The target is a rhodanese domain-containing protein from a viral metagenome.

Target sequence: MPSPISPQTPLSPETLRDYLRSTKDDWNYITPIDFYNKYYLKRNNVRNAYYLIDLRSNAEYKKGHVKGSKNIYWLHILDEENLKKLPKNKTIFLICYVGHTSSQVLTLLKLLGYNVISIKYGYGLSPVKHVPVAGWLDYGLPLVASSSSK

Starting minibinder sequence: MENLSFEELLDKVAELMKKNGLVYEYFAALVKEVKKTGDPELRKYVKRIAENNLAFMKNEGIEEKETKELYEALKKASQ

Predicted structure:
């Protein structure tokens, strides 16, 4: 269960310092390939598997996204209607363009007590040839389009 | 399938992706580059992409017989 920040918990350098140091043993990041192999390919065999949020614009989401992901634009993630959608009893994975906005959202949701993991490098679009695989697209992992049947 | 070259198998993977609504264009472009250059590092990369998409299709129950056959043939052809 996530541990939400109560209204009486001060946001101070001291409390944030303790949070920051607590992350040394739990970085809360996963590579796209590890997520794919450990969670994505096994999602049909694991009850209460995970909740995947695509933080990109809806236009980019429609062009191609990880099957089963839910689109919540990152600037709206903390709007009340969107917070109500975030499960407290599942691991939340975040994916964005290249990992920048998901890292920002990761920190915010962790402070609010959610169990959140950012997918490193997001969808990432490196040069087409000979570039080391970093993001979802760089590794050539599968995408579906919103208008695609099955 | 056993008589297809590595490059011909990659073409079939791209066709299967397209047929089943997967975004395939990036992969197809890399396959063309492999055919043109023969770059061994790019060859390893496109093989990995093909395997990842075949694993996805297997897990989704998409064309299970063909995905299994392509996966095994691809592994064998790349040895």
């Amino acid at each position: 269960m996530p541990s939400p920040i109560s209204p009486q918990t001060p946001l101070s350098p001291e409390t944030l310092r303790d949070y920051l140091r607590s992350t040394k043993d739990d970085w809360n990041y996963i590579t796209p390939i590890d997520f794919y192999n450990k969670y994505y390919l096994k999602r049909n065999n694991v009850r209460n598997a995970y909740y995947l949020i695509d933080l990109r614009s809806n236009a980019e989401y429609k062009k191609g996204h990880v099957k089963g992901s839910k689109n919540i634009y990152w600037l709206h993630i903390l709007d009340e209607e969107n917070l109500k959608k975030l499960p407290k009893n599942k691991t939340i994975f975040l994916i964005c363009y290249v990992g920048h906005t998901s890292s920002q959202v990761l920190t915010l949701l962790k402070l609010l007590g959610y169990n959140v993991i950012s997918i490193k490098y997001g969808y990432g679009l490196s040069p087409v040839k000979h570039v080391p695989v970093a993001g979802w697209l760089d590794y050539g992992l599968p995408l579906v389009a919103s208008s695609s049947s099955k | 399938m056993e008589n297809l070259s590595f490059e011909e198998l990659l073409d079939k993977v791209a066709e299967l992706m397209k047929k089943n609504g997967l975004v395939y264009e990036y992969f197809a472009a890399l396959v063309k580059e492999v055919k043109k250059t023969g770059d061994p590092e790019l060859r390893k990369y496109v093989k990995r992409i093909a395997e990842n998409n075949l694993a996805f299709m297997k897990n989704e129950g998409i064309e299970e017989k063909e995905t299994k056959e392509l996966y095994e043939a691809l592994k064998k052809a790349s040895q």

Every structure here is a computer model, and every verdict on binding is a prediction drawn from the modelled interface, not a measurement.

Trial 1 is Y26R/V46A, and the predicted call is better. The starting design has no reliable placement on the target, whereas this variant finds one. Binder R26, in helix 2, hydrogen bonds to the backbone of target L137, a job suited to arginine's long reach. A46, in helix 3, makes no lasting contact. The swaps arrive together, so neither can take the credit alone, and both are carried forward.

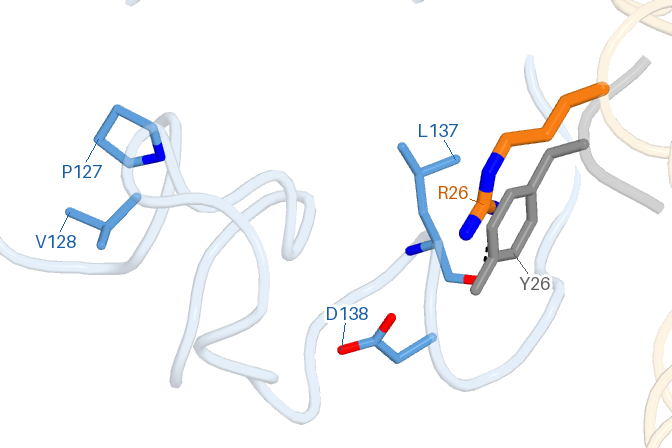
Y26R near target P127, V128, L137 and D138, with the old side chain gray, the new one orange and target residues blue. The close-ups each come from a single predicted structure, whose polar contacts are dashed; the text goes by what most predictions agree on, which may be fewer bonds.

In trial 2, with R48K/F56W/E60L, the predicted interaction suffers badly, and the model cannot place the binder with confidence. All three swaps are in helix 3. R48 only grazed target D138 and Y139, but F56 lay against target Y40, K67 and P142, and E60 formed a salt bridge with K67. Leucine cannot replace that charge pairing, which is one plausible cause among several. The swaps are dropped.

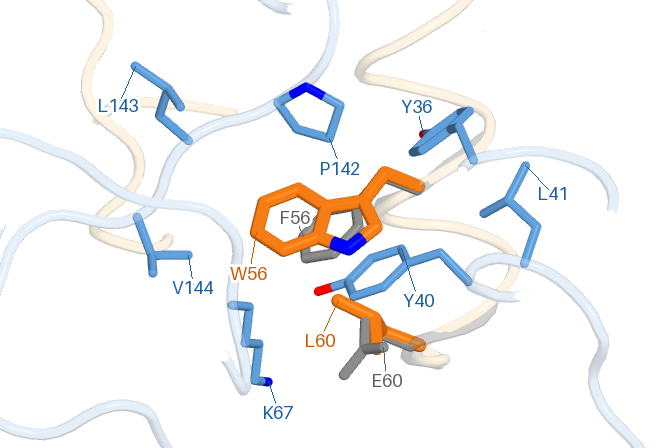
F56W and E60L, overlaid on the earlier pose, near target Y36, Y40, K67 and P142.

Trial 3, V23I, probably gives a better binder. This loop residue keeps its backbone-to-backbone hydrogen bond with target L143, while its side chain shifts from touching L143 and A145 to touching L143 and V144. Isoleucine is branched like valine but one carbon larger, and may fill this nonpolar patch better. The swap stays, even though binder R26 loses its bond to target L137 in this model.

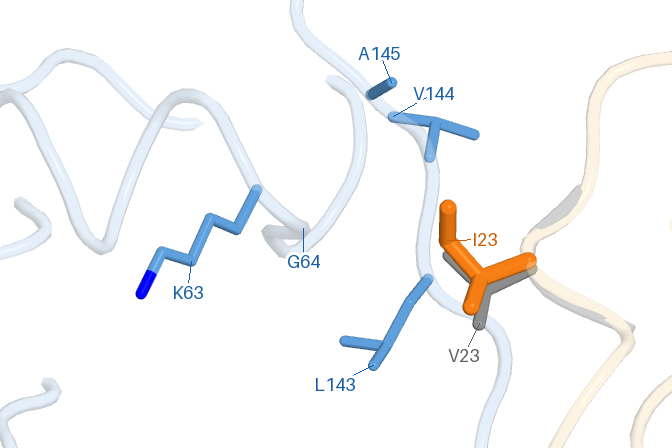
V23I beside target L143, V144 and A145.

I'd call trial 4, R48Q, a winner for predicted binding. Neither arginine nor glutamine holds a steady target contact from this spot in helix 3, so local contacts do not explain the gain. Elsewhere, binder R26 comes to rest against target L125, which may reflect a small shift in how the binder sits. Q48 joins the best design so far.

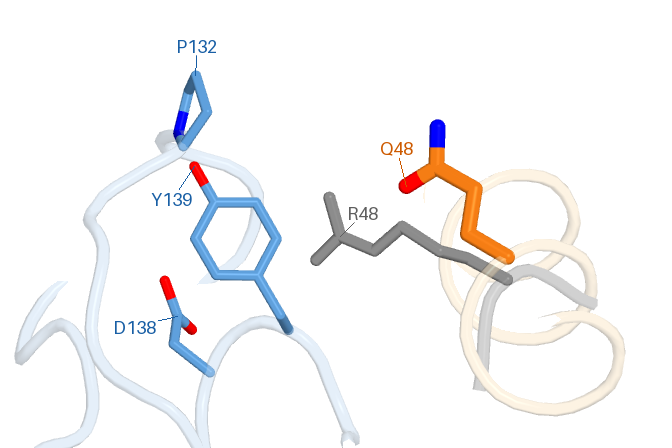
R48Q near target P132, D138 and Y139.

Trial 5 is Y45S/F56H/N59R, and the predicted call is far worse, with no dependable pose. Binder Y45 had leaned on target D138 and hydrogen bonded to its backbone, F56 had covered target Y40, K67 and P142, and N59 had touched target L41. Serine is much shorter than tyrosine, histidine is more polar than phenylalanine, and arginine adds bulk and charge. Any could be responsible, and none is kept.

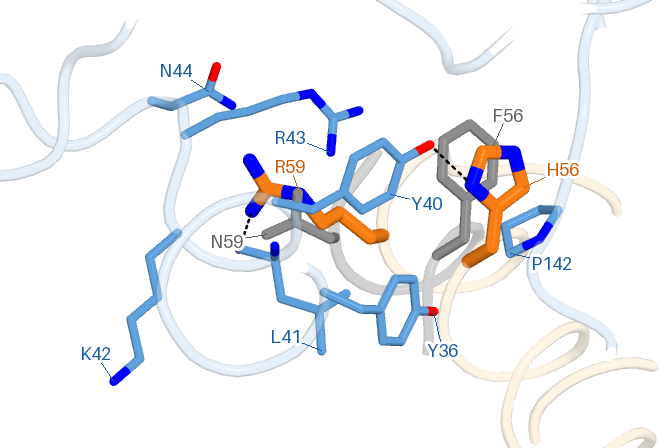
F56H and N59R near target Y36, Y40, L41 and P142.

With A55N in trial 6, the modelled interaction suffers. Binder A55, in helix 3, sat against target L41, while asparagine only brushes L41 and Y36. A small nonpolar methyl group seems to suit the neighbouring leucine better than a larger amide, which needs hydrogen-bonding partners. Alanine stays.

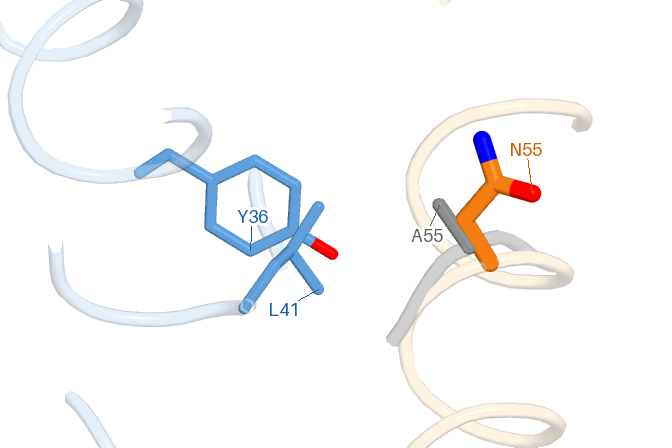
A55N beside target Y36 and L41.

Trial 7, N52L, probably gives a much worse binder, and the model no longer settles on a pose. N52, in the middle of helix 3, hydrogen bonded through its backbone to target Y36 and through its side chain to the backbone of target Y139, while touching target L141. Leucine is similar in size but cannot make that side-chain bond, and may offer too little in exchange. The swap is discarded.

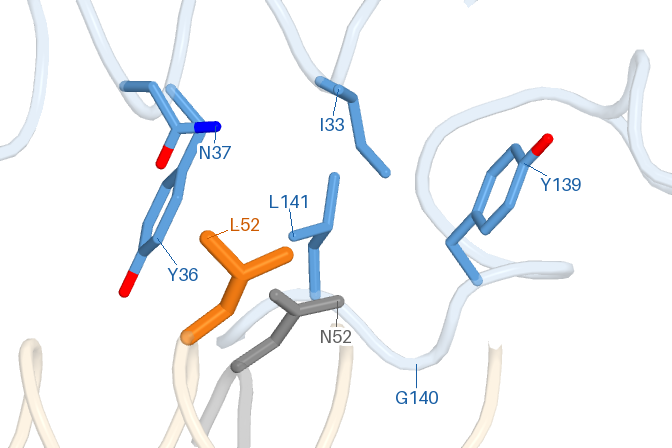
N52L among target I33, Y36, Y139 and L141.

I'd call trial 8, G21Q/D39E/Y45V, a heavy loser for predicted binding. Of the binder's two loop positions, 21 skims target L143 and V144 before and after, and 39 has no steady contact either way. The visible change is at 45, where valine gives up tyrosine's hold on the backbone and surface of target D138. That is the natural suspect, though replacing a flexible loop glycine could also strain the binder. All three are dropped.

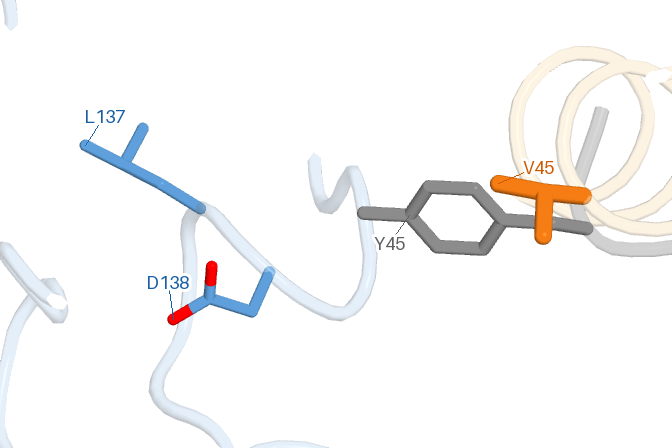
Y45V near target L137 and D138.

Trial 9 is I23K, and the predicted call is far worse. The backbone hydrogen bond to target L143 survives, as does side-chain contact with that residue, but the contact with target V144 goes. Lysine is flexible and charged, and probably covers this greasy patch poorly compared with valine or isoleucine. A backbone bond alone does not seem to be enough here, and I23 remains.

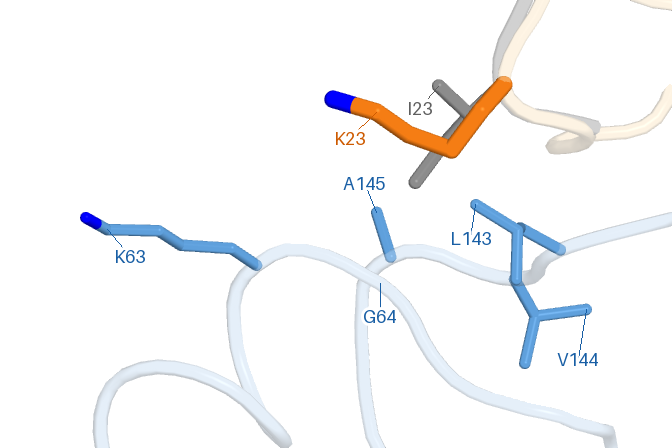
I23K beside target L143, V144 and A145.

In trial 10, with F56P, the predicted interaction benefits. Phenylalanine touched target Y40, K67 and P142 and made a backbone hydrogen bond to Y36, whereas proline nestles against target Y36, Y40 and L41. Proline usually disrupts helices, but its compact ring may fit this cluster closely. The gain comes despite losing that hydrogen bond, the contacts of binder R26 with target L125 and binder N59 with target L41, and a salt bridge from binder E33 to target K129. P56 is carried forward.

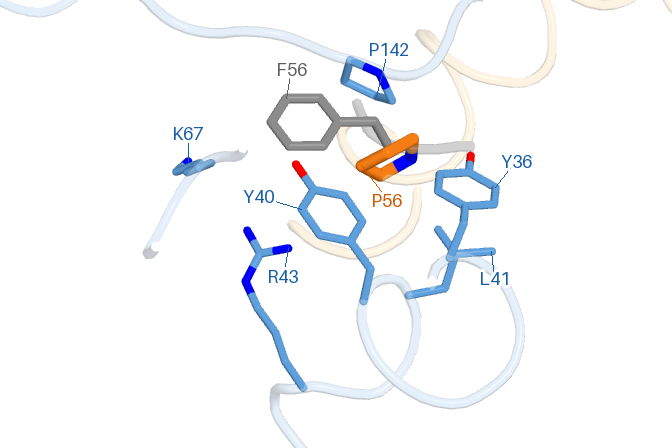
F56P near target Y36, Y40, L41, K67 and P142.

Trial 11, E41G/N52Y, probably gives a much worse binder, with no trustworthy pose. Binder E41 had no steady target contact, although glycine can weaken a helix. N52 was hydrogen bonded to target Y36 and Y139 and rested against Y36 and L141, so a large ring there alters a closely fitted site. This trial cannot separate the two effects, and neither swap is kept.

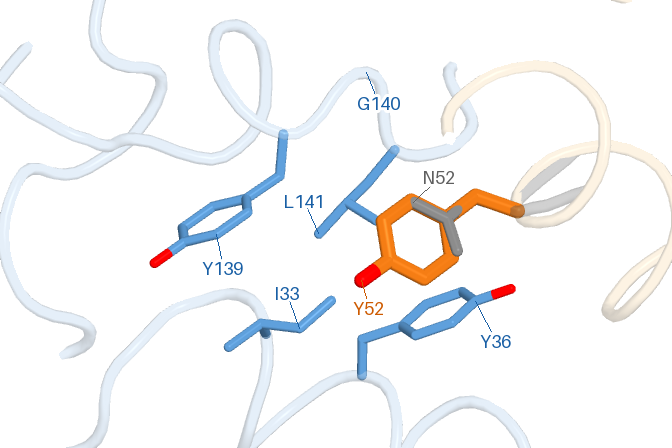
N52Y, overlaid on the earlier pose, near target I33, Y36, Y139 and L141.

I'd call trial 12, N52Y alone, a heavy loser for predicted binding. The pose again becomes uncertain, so the previous result does not require E41G. Tyrosine removes the amide that bonded to the backbone of target Y139, and in this version of the binder its ring apparently cannot compensate. The best design so far is unchanged.

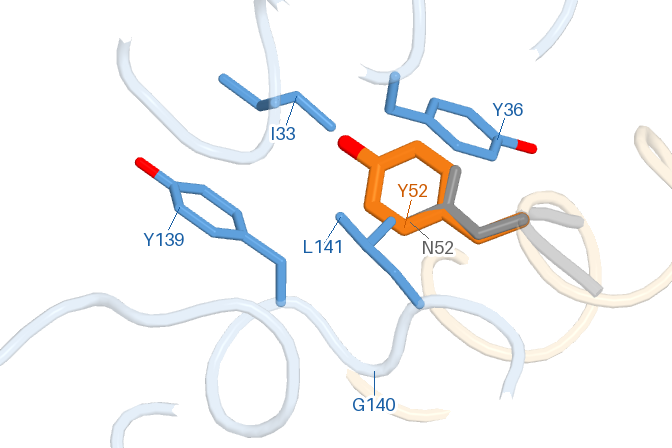
N52Y, overlaid on the earlier pose, beside target Y36, Y139, G140 and L141.

Trial 13 is L30V/N52Y/K58L, and the predicted call is better. Y52 now lies against target I33, Y36, Y139 and L141, surroundings that suit an aromatic ring, and keeps the backbone bond to Y36. Its side-chain bond to the backbone of Y139 is gone, but binder Q48 now makes one. Positions 30, in helix 2, and 58, in helix 3, have no steady target contact before or after. Since N52Y alone fared badly, one or both companion swaps must matter, perhaps by adjusting how the binder's helices fit together. All three are carried forward.

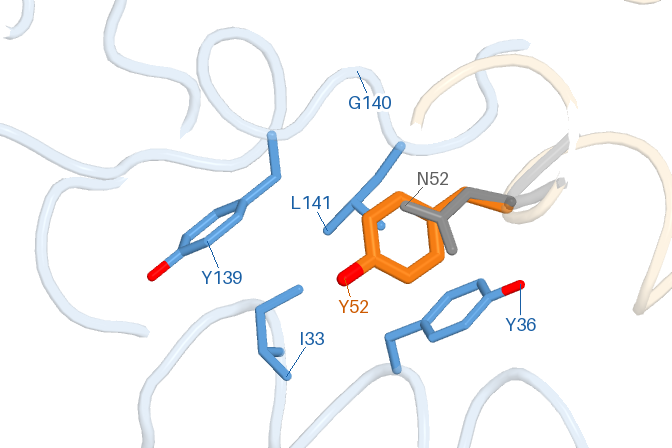
N52Y among target I33, Y36, Y139, G140 and L141.

With E60K in trial 14, the modelled interaction suffers severely, and the binder loses its defined placement. E60 formed salt bridges with target R43 and K67 and touched target N44. Lysine reverses the charge, presumably turning attraction into repulsion. This fits the result with E60L in trial 2, but here the swap is isolated. Glutamate stays.

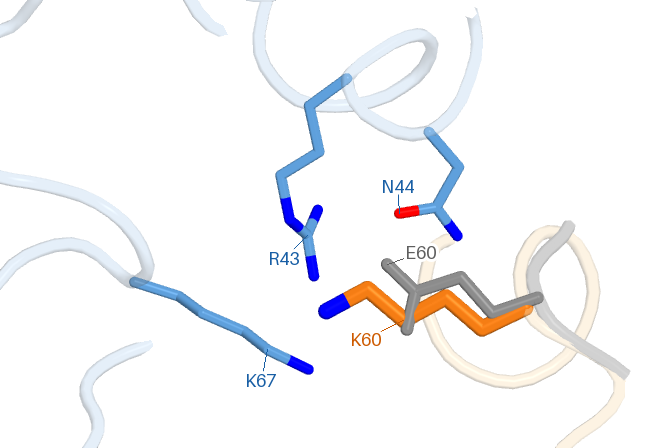
E60K, overlaid on the earlier pose, near target R43, N44 and K67.

Trial 15, P56W, probably gives a worse binder. Tryptophan reaches target Y36, Y40, K67 and P142 and restores the backbone bond to Y36, while binder N59 regains contact with target L41. However, position 56 itself loses L41, binder I23 loses a contact it had regained with target A145, and E60 loses its salt bridge to target K67. The large ring may crowd that pairing, although the smaller phenylalanine coexisted with it. Proline is retained.

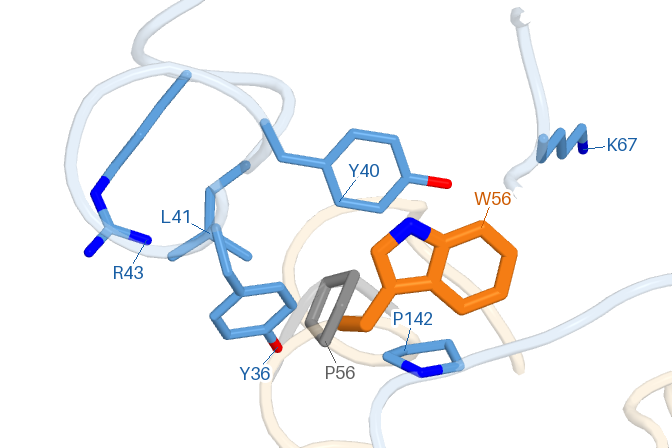
P56W near target Y36, Y40, L41, K67 and P142.

I'd call trial 16, E15K, about neutral for predicted binding. This helix 1 position has no steady target contact with either side chain. The same charge reversal that was so costly at 60 makes little difference here, probably because no target charge is close by. The swap is not adopted.

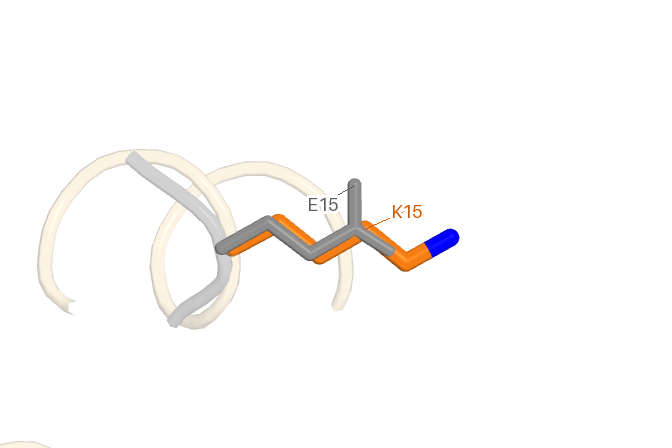
E15K, with no target residue near enough to be drawn.

Trial 17 is N53Y, and the predicted call is far worse, leaving no credible pose. N53, in helix 3, hydrogen bonded to the backbone of target G140 and lay against target P142. Tyrosine probably cannot reproduce that short-range bond and may be too bulky so near the target's main chain. Asparagine stays.

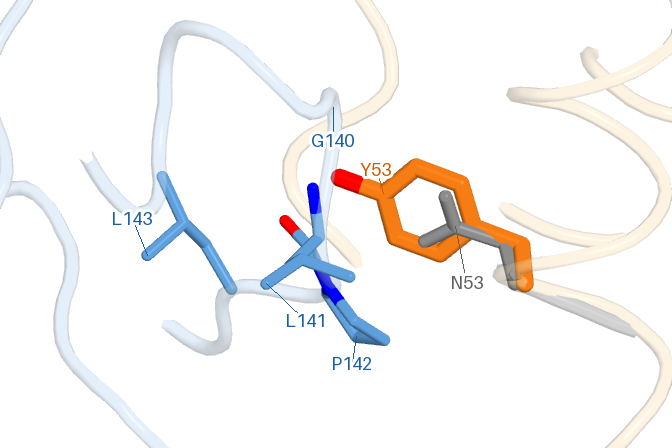
N53Y, overlaid on the earlier pose, beside target G140, L141, P142 and L143.

The best design overall comes from trial 13 and carries V23I/Y26R/L30V/V46A/R48Q/N52Y/F56P/K58L. It is predicted to bind far better than the start, with a confidently modelled interface.

Final sequence: MENLSFEELLDKVAELMKKNGLIYERFAAVVKEVKKTGDPELRKYAKQIAEYNLAPMLNEGIEEKETKELYEALKKASQ

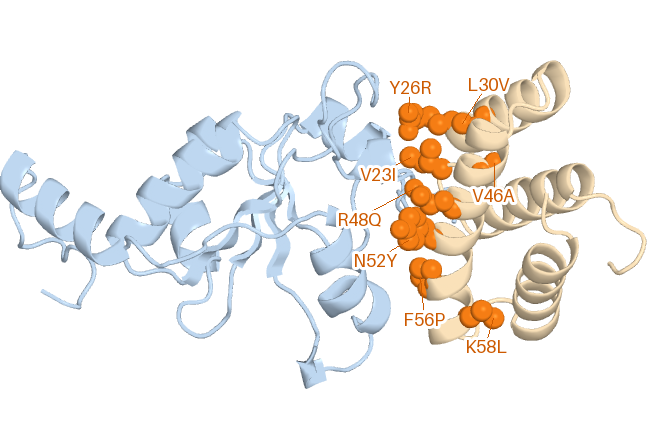
The final complex, with the target pale blue, the binder pale orange and side chains that differ from the start as orange spheres.

The predictions favor a binder that follows the exposed backbone of target residues 137 to 143 with hydrogen bonds. In the final model, binder R26 bonds to L137, Y45 to D138, Q48 to Y139, N53 to G140, and the backbone of I23 to L143. Helix 3 carries most of the interface, with I49 also resting on target G140 and N59 bonding to the backbone of target L41.

Around those bonds, the predictions favor well-fitted nonpolar groups: isoleucine at binder position 23 against target L143, V144 and A145, alanine at 55, and compact proline at 56 by target Y36, Y40 and L41. Position 52 takes asparagine, or tyrosine when accompanied by L30V/K58L, and position 60 calls for a negative charge facing target R43 and K67. The changes to avoid are lysine at 23 or 60, asparagine at 55, leucine at 52 and large rings at 53 or 56. Replacing Y45 also looks risky, though it was never tested alone.